# Side-chain changes in a minibinder modelled against SufT

The binding site on the putative Fe-S cluster assembly protein SufT, from Gammaproteobacteria, mixes acidic side chains with histidines and exposed leucines. A binder has to accommodate the charged groups while covering the nonpolar surface close by. None of the binders described here was made or assayed, and all structures and binding effects were computed.

Target sequence, possibly one domain of the protein: MASRSVGKTLLLERDCEALLIPQAQPLTLPQGSAVRITQSLGGNFTLEVQGNLVLVMAEDRDALGMDEYDSSEDNAPLHDEKLSLQEKCWHQLHQCYDPEIPVDIVDLGLIYDLNLSPCEQQATRQLAYVTMTLTSPTCGMGPVIIEEVKRKLAKIDAVGTVTVELVFEPPWGREMMSDAAKLQLGLL

Starting binder, 86 residues: SREARRVAKKFRKLVKKYTKELLRILRENPHFTLHEFKQFIDRFVKEVKKLKKELTDEKDIQDFLRDARAVVNEFERLFKEFLRNQ

In silico complex, binder last:
């Protein structure tokens, strides 16, 4: 969901690690750098800095002068005892975004399968096995997306282990996007 | 154009219908989930696609789709408020 901070220009309060979009090349933004927030999705920030786009992770939001990430609204369903584990997993997947495309990865059609099974090492927990793809086999942000999936699913108490299998068959195409995503992107 | 006005009238009726339904759901179902909300949006956008097909002029199509995006954004704002009030 869009944040009230989108569009704000600010000065970094400390040196901040970031990833250049789209190649995922690491860089350090110096304290005092002027940045503009262009997207605030799933807890992470896309910034415009001197004509470049960079990704800053939620854990570094203090560099932007922001309080600790209050995920209570985003994570409230994880504490709802009426919701199944399956529903909680899909909720978390809907909070994972492609850093280049402002649409969650479920609406993009990147999730081919979610399977829950008993976790051998943690008797009360489940293994979450996600089969997914990327919009391109050469996507530089692929590892960033995969790590975000793991991080979001791991917030569910009943999930013990998260495995993400990356596949490219069938190849992803625009037709796999939801109609809502197509509308948002001007592709409907 | 006559075509654009006809579609605009149908769209306003569609928006009124879906707004009323969403407000009822949010009032009556404290367990309404993000996944269910996405399904609601998908149903709305399927109807938007049908109306889009009644337009032939590219400017009219783009104006219509801009208006449809604005409605979806408003539905998302309502759902975000619902989650905040949980």
């Amino acid at each position: 969901m869009a944040s009230r901070s989108v569009g704000k220009t600010l000065l970094l309060e400390r040196d901040c690690e970031a990833l250049l979009i789209p190649q995922a090349q690491p860089l350090t933004l110096p304290q005092g750098s002027a940045v503009r927030i262009t997207q605030s999705l799933g807890g992470n920030f896309t910034l415009e800095v001197q004509g470049n786009l960079v990704l800053v992770m939620a854990e570094d939001r203090d560099a932007l002068g922001m309080d600790e990430y209050d995920s209570s609204e985003d994570n409230a369903p994880l504490h709802d005892e009426k919701l199944s584990l399956q529903e909680k997993c899909w909720h978390q997947l809907h909070q994972c975004y492609d850093p280049e495309i402002p649409v969650d990865i479920v609406d993009l059609g990147l999730i081919y399968d979610l399977n829950l099974s008993p976790c051998e090492q943690q008797a009360t927990r489940q293994l979450a096995y996600v089969t997914m793809t990327l919009t391109s086999p050469t996507c530089g942000m692929g590892p960033v997306i995969i790590e975000e999936v793991k991080r979001k699913l791991a917030k569910i108490d009943a999930v013990g282990t998260v495995t993400v299998e990356l596949v490219f068959e069938p190849p992803w195409g625009r037709e796999m996007m939801s109609d809502a995503a197509k509308l948002q992107l001007g592709l409907l | 154009s006559r075509e654009a006005r006809r579609v605009a009238k149908k769209f306003r009726k569609l928006v009124k219908k879906y707004t009323k339904e969403l407000l009822r759901i949010l009032r009556e179902n404290p367990h309404f989930t993000l996944h269910e909300f996405k399904q609601f949006i998908d149903r709305f956008v399927k109807e938007v696609k049908k109306l889009k097909k009644e337009l032939t002029d590219e400017k009219d199509i783009q104006d219509f789709l801009r208006d449809a995006r604005a409605v979806v954004n408003e539905f998302e704002r309502l759902f975000k408020e619902f989650l905040r009030n949980q």

The starting binder met the target through its second and third helices and the loop preceding them. Each mutant was built from, and compared with, the best design so far, called the parent. Changes always refer to binder residues.

## 1. His31Tyr/Asp42Met

His31, in the binder's loop, hydrogen-bonded to target Asp80 and rested against Asp80 and Lys82. Asp42, in helix 2, grazed target Ser178. In summary, the pair was a predicted setback. Tyr31 only brushed Asp80, Met42 found no steady partner, and binder Val45 lost target Leu183. The missing hydrogen bond may have mattered, but neither change was tested alone.

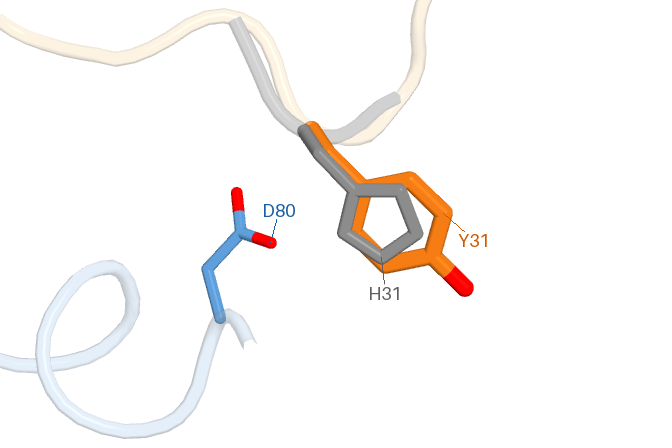
His31Tyr near target Asp80, with the old binder laid onto the new pose, the old side chain gray, the new one orange and target residues blue. Only one of the repeated predictions is pictured each time, with dashes for its possible hydrogen bonds; the text follows the consensus of the predictions, so the two can differ.

## 2. Val45Lys

Val45, in helix 2, packed against target Asp179, Ala180 and Leu183. According to the model, lysine greatly weakened the interface. The mutant could not be placed reliably on the target, so its contacts were unknown. A long, charged side chain probably fitted poorly in this close, partly nonpolar space, despite the neighbouring aspartate.

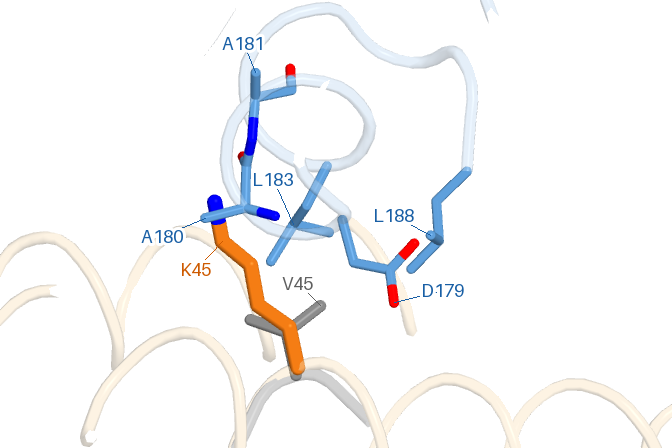
Val45Lys laid onto the parent's pose, with target Asp179, Ala180, Leu183 and Leu188.

## 3. Lys49Val/Arg84His

Lys49, in helix 2, formed a salt bridge with target Asp179 and lay against Asp179 and Leu188. Arg84, in helix 3, leaned on target Glu73. Modelled in complex, the mutant seemed no different as a binder, and the parent was kept. Val49 retained only Leu188, and His84 had no lasting contact. Binder Val45 and Lys80 also lost target Leu183 and Met1, respectively. The salt bridge appeared dispensable, perhaps because exposed ion pairs gain little over contact with water.

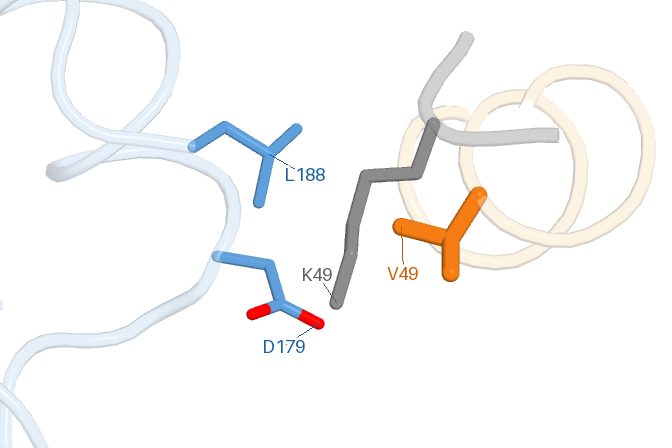
Lys49Val beside target Asp179 and Leu188.

## 4. His35Gln/Lys52Ile

In helix 2, His35 hydrogen-bonded to target His94, and Lys52 to the backbone of target Leu188. The model suggested that these changes left affinity far lower than before. Gln35 kept a hydrogen bond to His94, whereas Ile52 scarcely reached Leu188. Binder Val45 and Leu65 both lost target Leu183, and Lys80 lost target Met1. The damage thus spread beyond the changed positions, and this mutant could not apportion it.

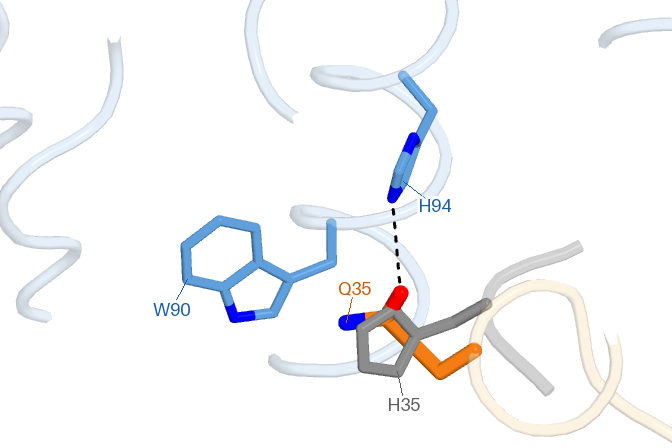
His35Gln with target Trp90 and His94.

## 5. Lys52Ile

The Lys52 change was next made alone, again replacing the hydrogen-bond donor to target Leu188. The predicted result was a setback. Ile52 made only glancing contact with Leu188, although binder Asp42 gained a hydrogen bond to the backbone of target Ala180. Isoleucine has no side-chain donor, which probably explained the loss. The larger drop in mutant 4 implied that His35Gln had added a cost there, despite keeping its hydrogen bond.

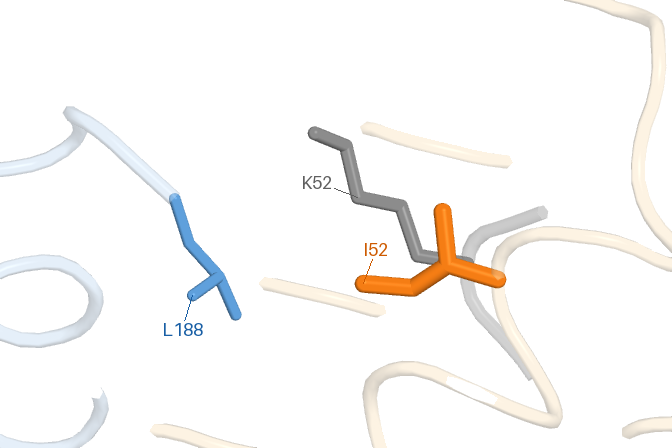
Lys52Ile next to target Leu188.

## 6. Leu65Trp

Leu65, in helix 3, sat against target Leu183. In the model, tryptophan weakened the interface. Trp65 reached both Leu183 and Leu188, and binder Asp42 bonded to the target Ala180 backbone. However, binder Val45 lost target Ala180, Lys52 lost its hydrogen bond to Leu188, and Lys80 lost Met1. The large ring seemed to gain its contact by displacing its neighbours.

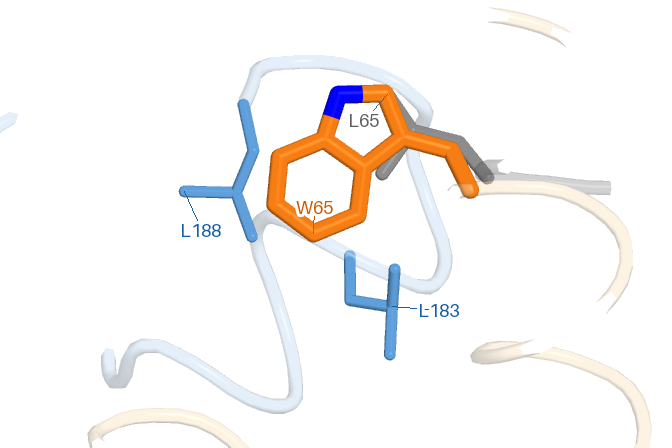
Leu65Trp with target Leu183 and Leu188.

## 7. Leu34Glu/Asp42Glu

Leu34, in helix 2, packed against target His91 and His94, while Asp42 lay just within reach of target Ser178. The modelled mutant seemed to bind about as well as the parent, which was retained. Glu34 lost His91, kept His94 and hydrogen-bonded to target Gln95. Glu42 lay against Ser178 and Asp179 and bonded to the backbone of target Asp179 and Ala180. Binder Lys46 gained a salt bridge with Asp179, while Lys49 no longer packed against it. A gain at one position may have cancelled a loss at the other.

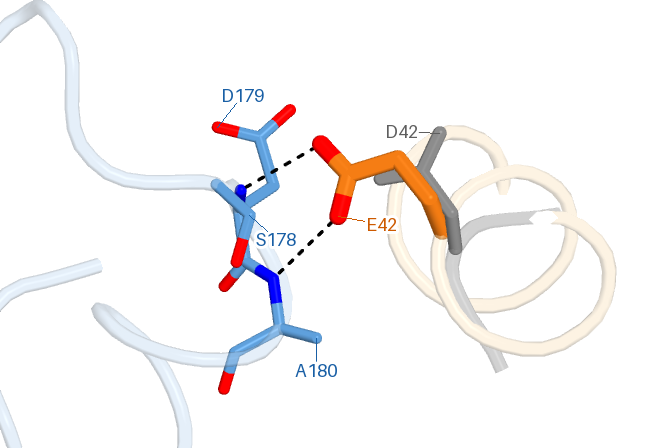
Asp42Glu with target Ser178, Asp179 and Ala180.

## 8. Lys49Met/Ala68Trp

Lys49 paired with target Asp179 and touched Leu188, and Ala68, in helix 3, contacted target Leu183. Predicted affinity fell far below the parent's. No dependable arrangement of the complex emerged. Because position 49 had tolerated valine, crowding of Leu183 by tryptophan in place of a methyl group was the likelier cause, although the changes were not separated.

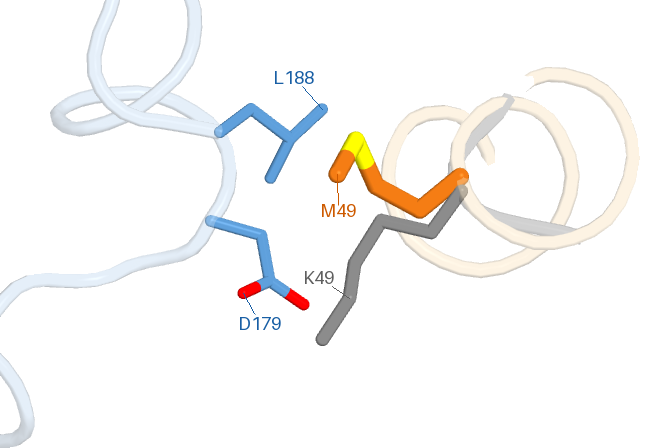
Lys49Met laid onto the parent's pose, near target Asp179 and Leu188.

## 9. Asp42Lys/Val45Lys

Asp42 skimmed target Ser178, and Val45 nestled against target Asp179, Ala180 and Leu183. The computed outcome was a large setback. The binding geometry was again too uncertain to read. Val45Lys alone had done comparable harm, so little could be learned about Lys42, except that more positive charge near Asp179 offered no rescue.

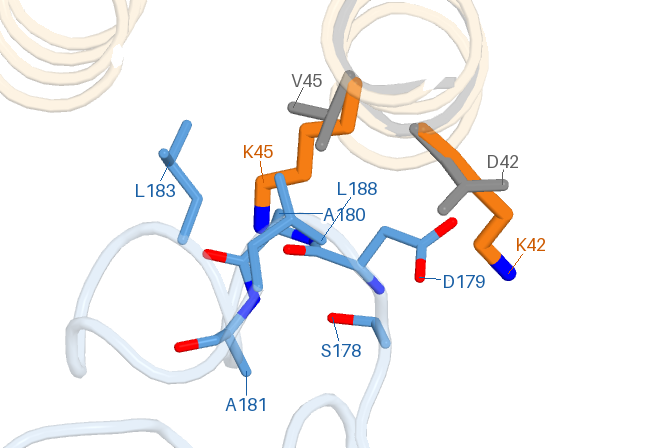
Asp42Lys/Val45Lys laid onto the parent's pose, with target Ser178, Asp179, Ala180 and Leu183.

## 10. Leu34Glu/Thr56Ser

Leu34 covered target His91 and His94, whereas Thr56, in a binder loop, had no regular contact with the target. The model indicated a weaker interface. Glu34 hydrogen-bonded to target Gln95 but packed against neither histidine, and Ser56 stayed clear of the target. A polar contact was probably a poor exchange for nonpolar packing on the rings, although an effect of Thr56Ser could not be excluded.

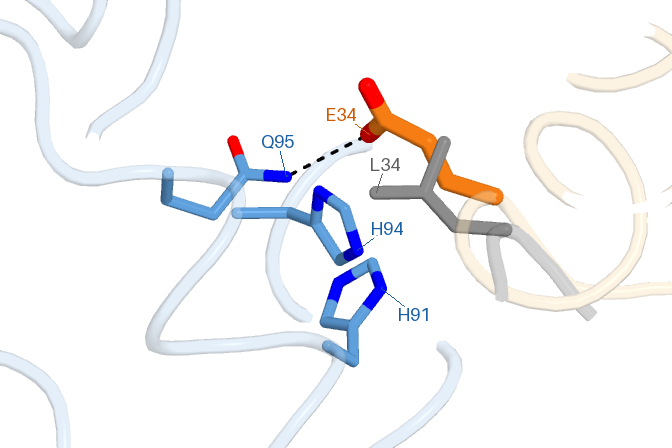
Leu34Glu with target His91, His94 and Gln95.

## 11. Asp42Glu

Asp42, which made only marginal contact with target Ser178, was lengthened by one methylene group. In the modelled complex the mutant appeared to be a stronger binder, and it became the parent. Glu42 packed against target Ser178 and Asp179 and hydrogen-bonded to the backbone of Asp179 and Ala180. These residues lie at the start of a target helix, where free amide groups suit a carboxylate. The extra reach apparently outweighed repulsion from the Asp179 side chain. The result also suggested that Leu34Glu had masked this gain in mutant 7.

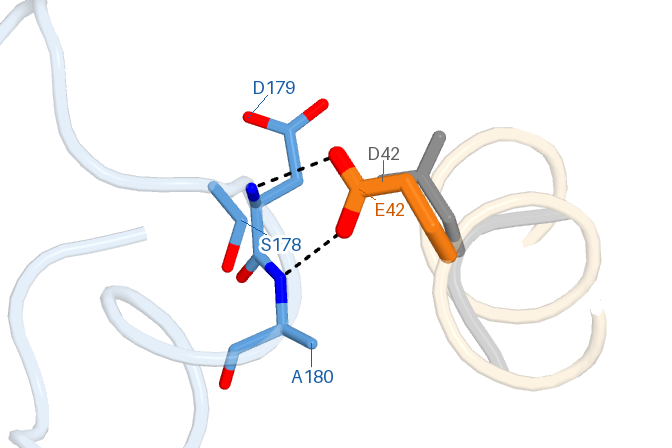
Asp42Glu beside target Ser178, Asp179 and Ala180.

## 12. Phe32Tyr/Val45Ala

Phe32, in the binder's loop, had no steady target partner, and Val45 contacted target Asp179, Ala180 and Leu183. The model suggested that affinity stayed where it was, and neither change was kept. Tyr32 remained out of contact, Ala45 held Asp179 and Ala180 but not Leu183, and binder Lys49 came near the like charge of target Lys182. Position 45 seemed to accept a smaller side chain more readily than a longer, charged one.

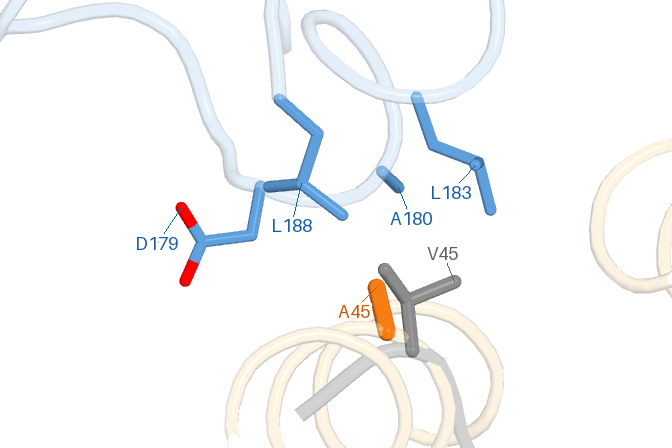
Val45Ala with target Asp179, Ala180, Leu183 and Leu188.

## 13. Phe79Tyr

Phe79, in helix 3, did not consistently touch the target. Adding a hydroxyl group was predicted to be neutral, and the parent was unchanged. Tyr79 made no steady contact either, so the new group apparently had nothing to bond to across the interface.

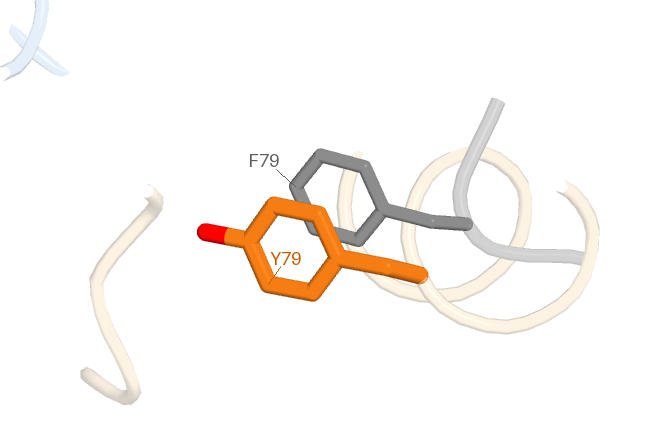
Phe79Tyr, with no target residue close enough to be drawn.

## 14. Glu76Leu/Phe79Tyr

Neither Glu76 nor Phe79, both in helix 3, had a lasting contact with the target. In the model, the changes left the interface intact, and they were not adopted. Leu76 and Tyr79 likewise found no partner, which probably explained why removing a charge here mattered so little.

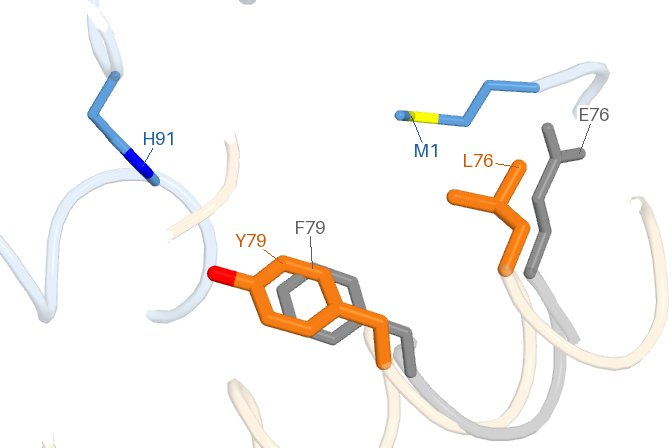
Glu76Leu/Phe79Tyr with target Met1 and His91.

## 15. Phe37Leu/Phe79Tyr

Phe37, in helix 2, and Phe79 both lacked steady contact with the target. The modelled mutant appeared to bind more strongly, and it became the parent. Leu37 stayed off the target, Tyr79 lightly touched target Pro77 and His91, and binder Leu83 gained packing against Pro77. Since Phe79Tyr alone had been neutral, the gain seemed to need Phe37Leu, either by itself or in combination. The smaller residue may have let the binder's helices settle differently, but the contacts did not establish a mechanism.

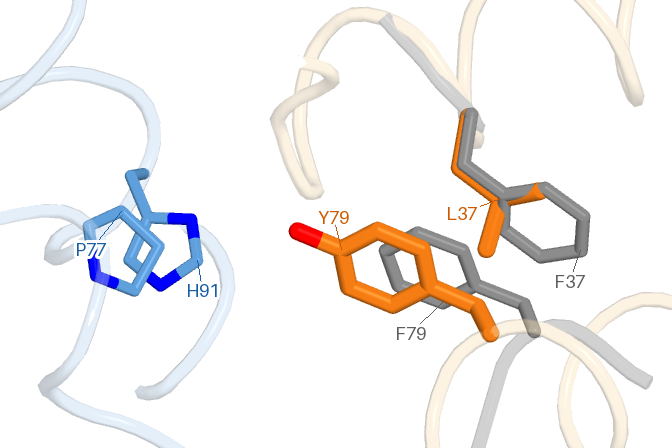
Phe37Leu/Phe79Tyr with target Pro77 and His91.

## 16. Val45Tyr

Val45 still packed against target Asp179, Ala180 and Leu183. The model put affinity far lower with tyrosine in its place. Tyr45 touched the same residues, but binder Lys46 lost the parent's salt bridge with target Asp179, and binder Ala68 lost target Leu183. Together with the lysine and alanine mutants, this pointed to a size limit, with the ring probably wedging the surfaces apart.

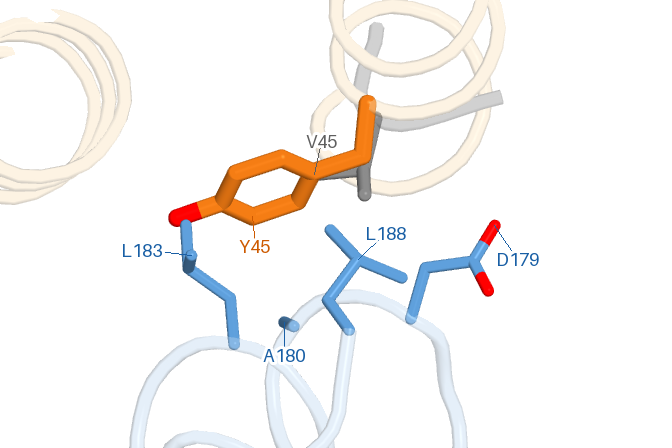
Val45Tyr with target Asp179, Ala180, Leu183 and Leu188.

## 17. Lys38Leu

Lys38, in helix 2, lay along target His94 and formed salt bridges with target Asp104 and Asp107. The prediction for leucine was a large setback. Leu38 preserved the packing on His94 but could not pair with either aspartate. Unlike the charge at position 49, this one appeared essential, probably because it offset clustered carboxylates on the target.

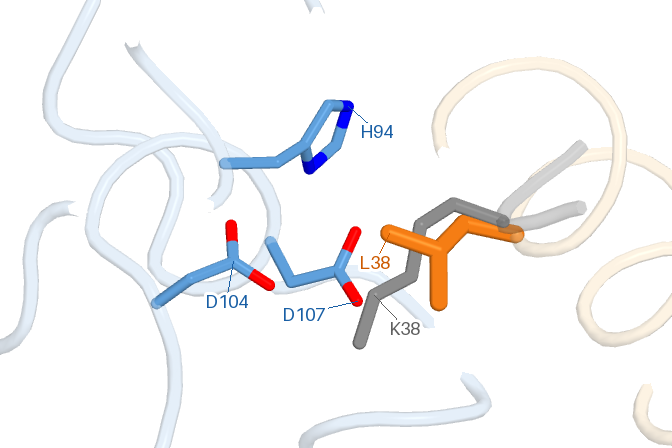
Lys38Leu with target His94, Asp104 and Asp107.

## The final design

The best design was mutant 15, which carried Phe37Leu/Asp42Glu/Phe79Tyr relative to the start. It was predicted to bind far better than the starting binder, and its interface was modelled with confidence.

Final sequence: SREARRVAKKFRKLVKKYTKELLRILRENPHFTLHELKQFIERFVKEVKKLKKELTDEKDIQDFLRDARAVVNEFERLYKEFLRNQ

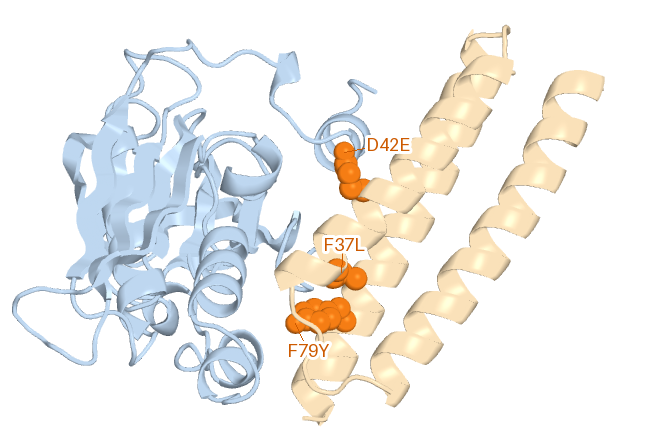
The whole final complex, with the target pale blue, the binder pale orange and the side chains that differ from the start as orange spheres.

## What the predictions favor

Around target His94, the predictions favored a positive charge at binder position 38, paired with target Asp104 and Asp107. They also supported keeping nonpolar Leu34 against the target histidines, His35 bonded to His94, and His31 bonded to target Asp80, although these preferences rested on double mutants.

Along target Ser178 to Leu188, they favored glutamate at binder position 42, long enough to reach the backbone amides, and a hydrogen-bond donor such as Lys52 for the Leu188 backbone. Near target Leu183, compact nonpolar side chains fared best: valine or alanine at 45, leucine at 65 and probably alanine at 68. The charge at 49 appeared optional, and Leu37 with Tyr79 helped as a pair despite little direct contact.

The changes to avoid, on these predictions, were large or charged side chains crowding target Leu183, and nonpolar replacements for binder Lys38 or Lys52.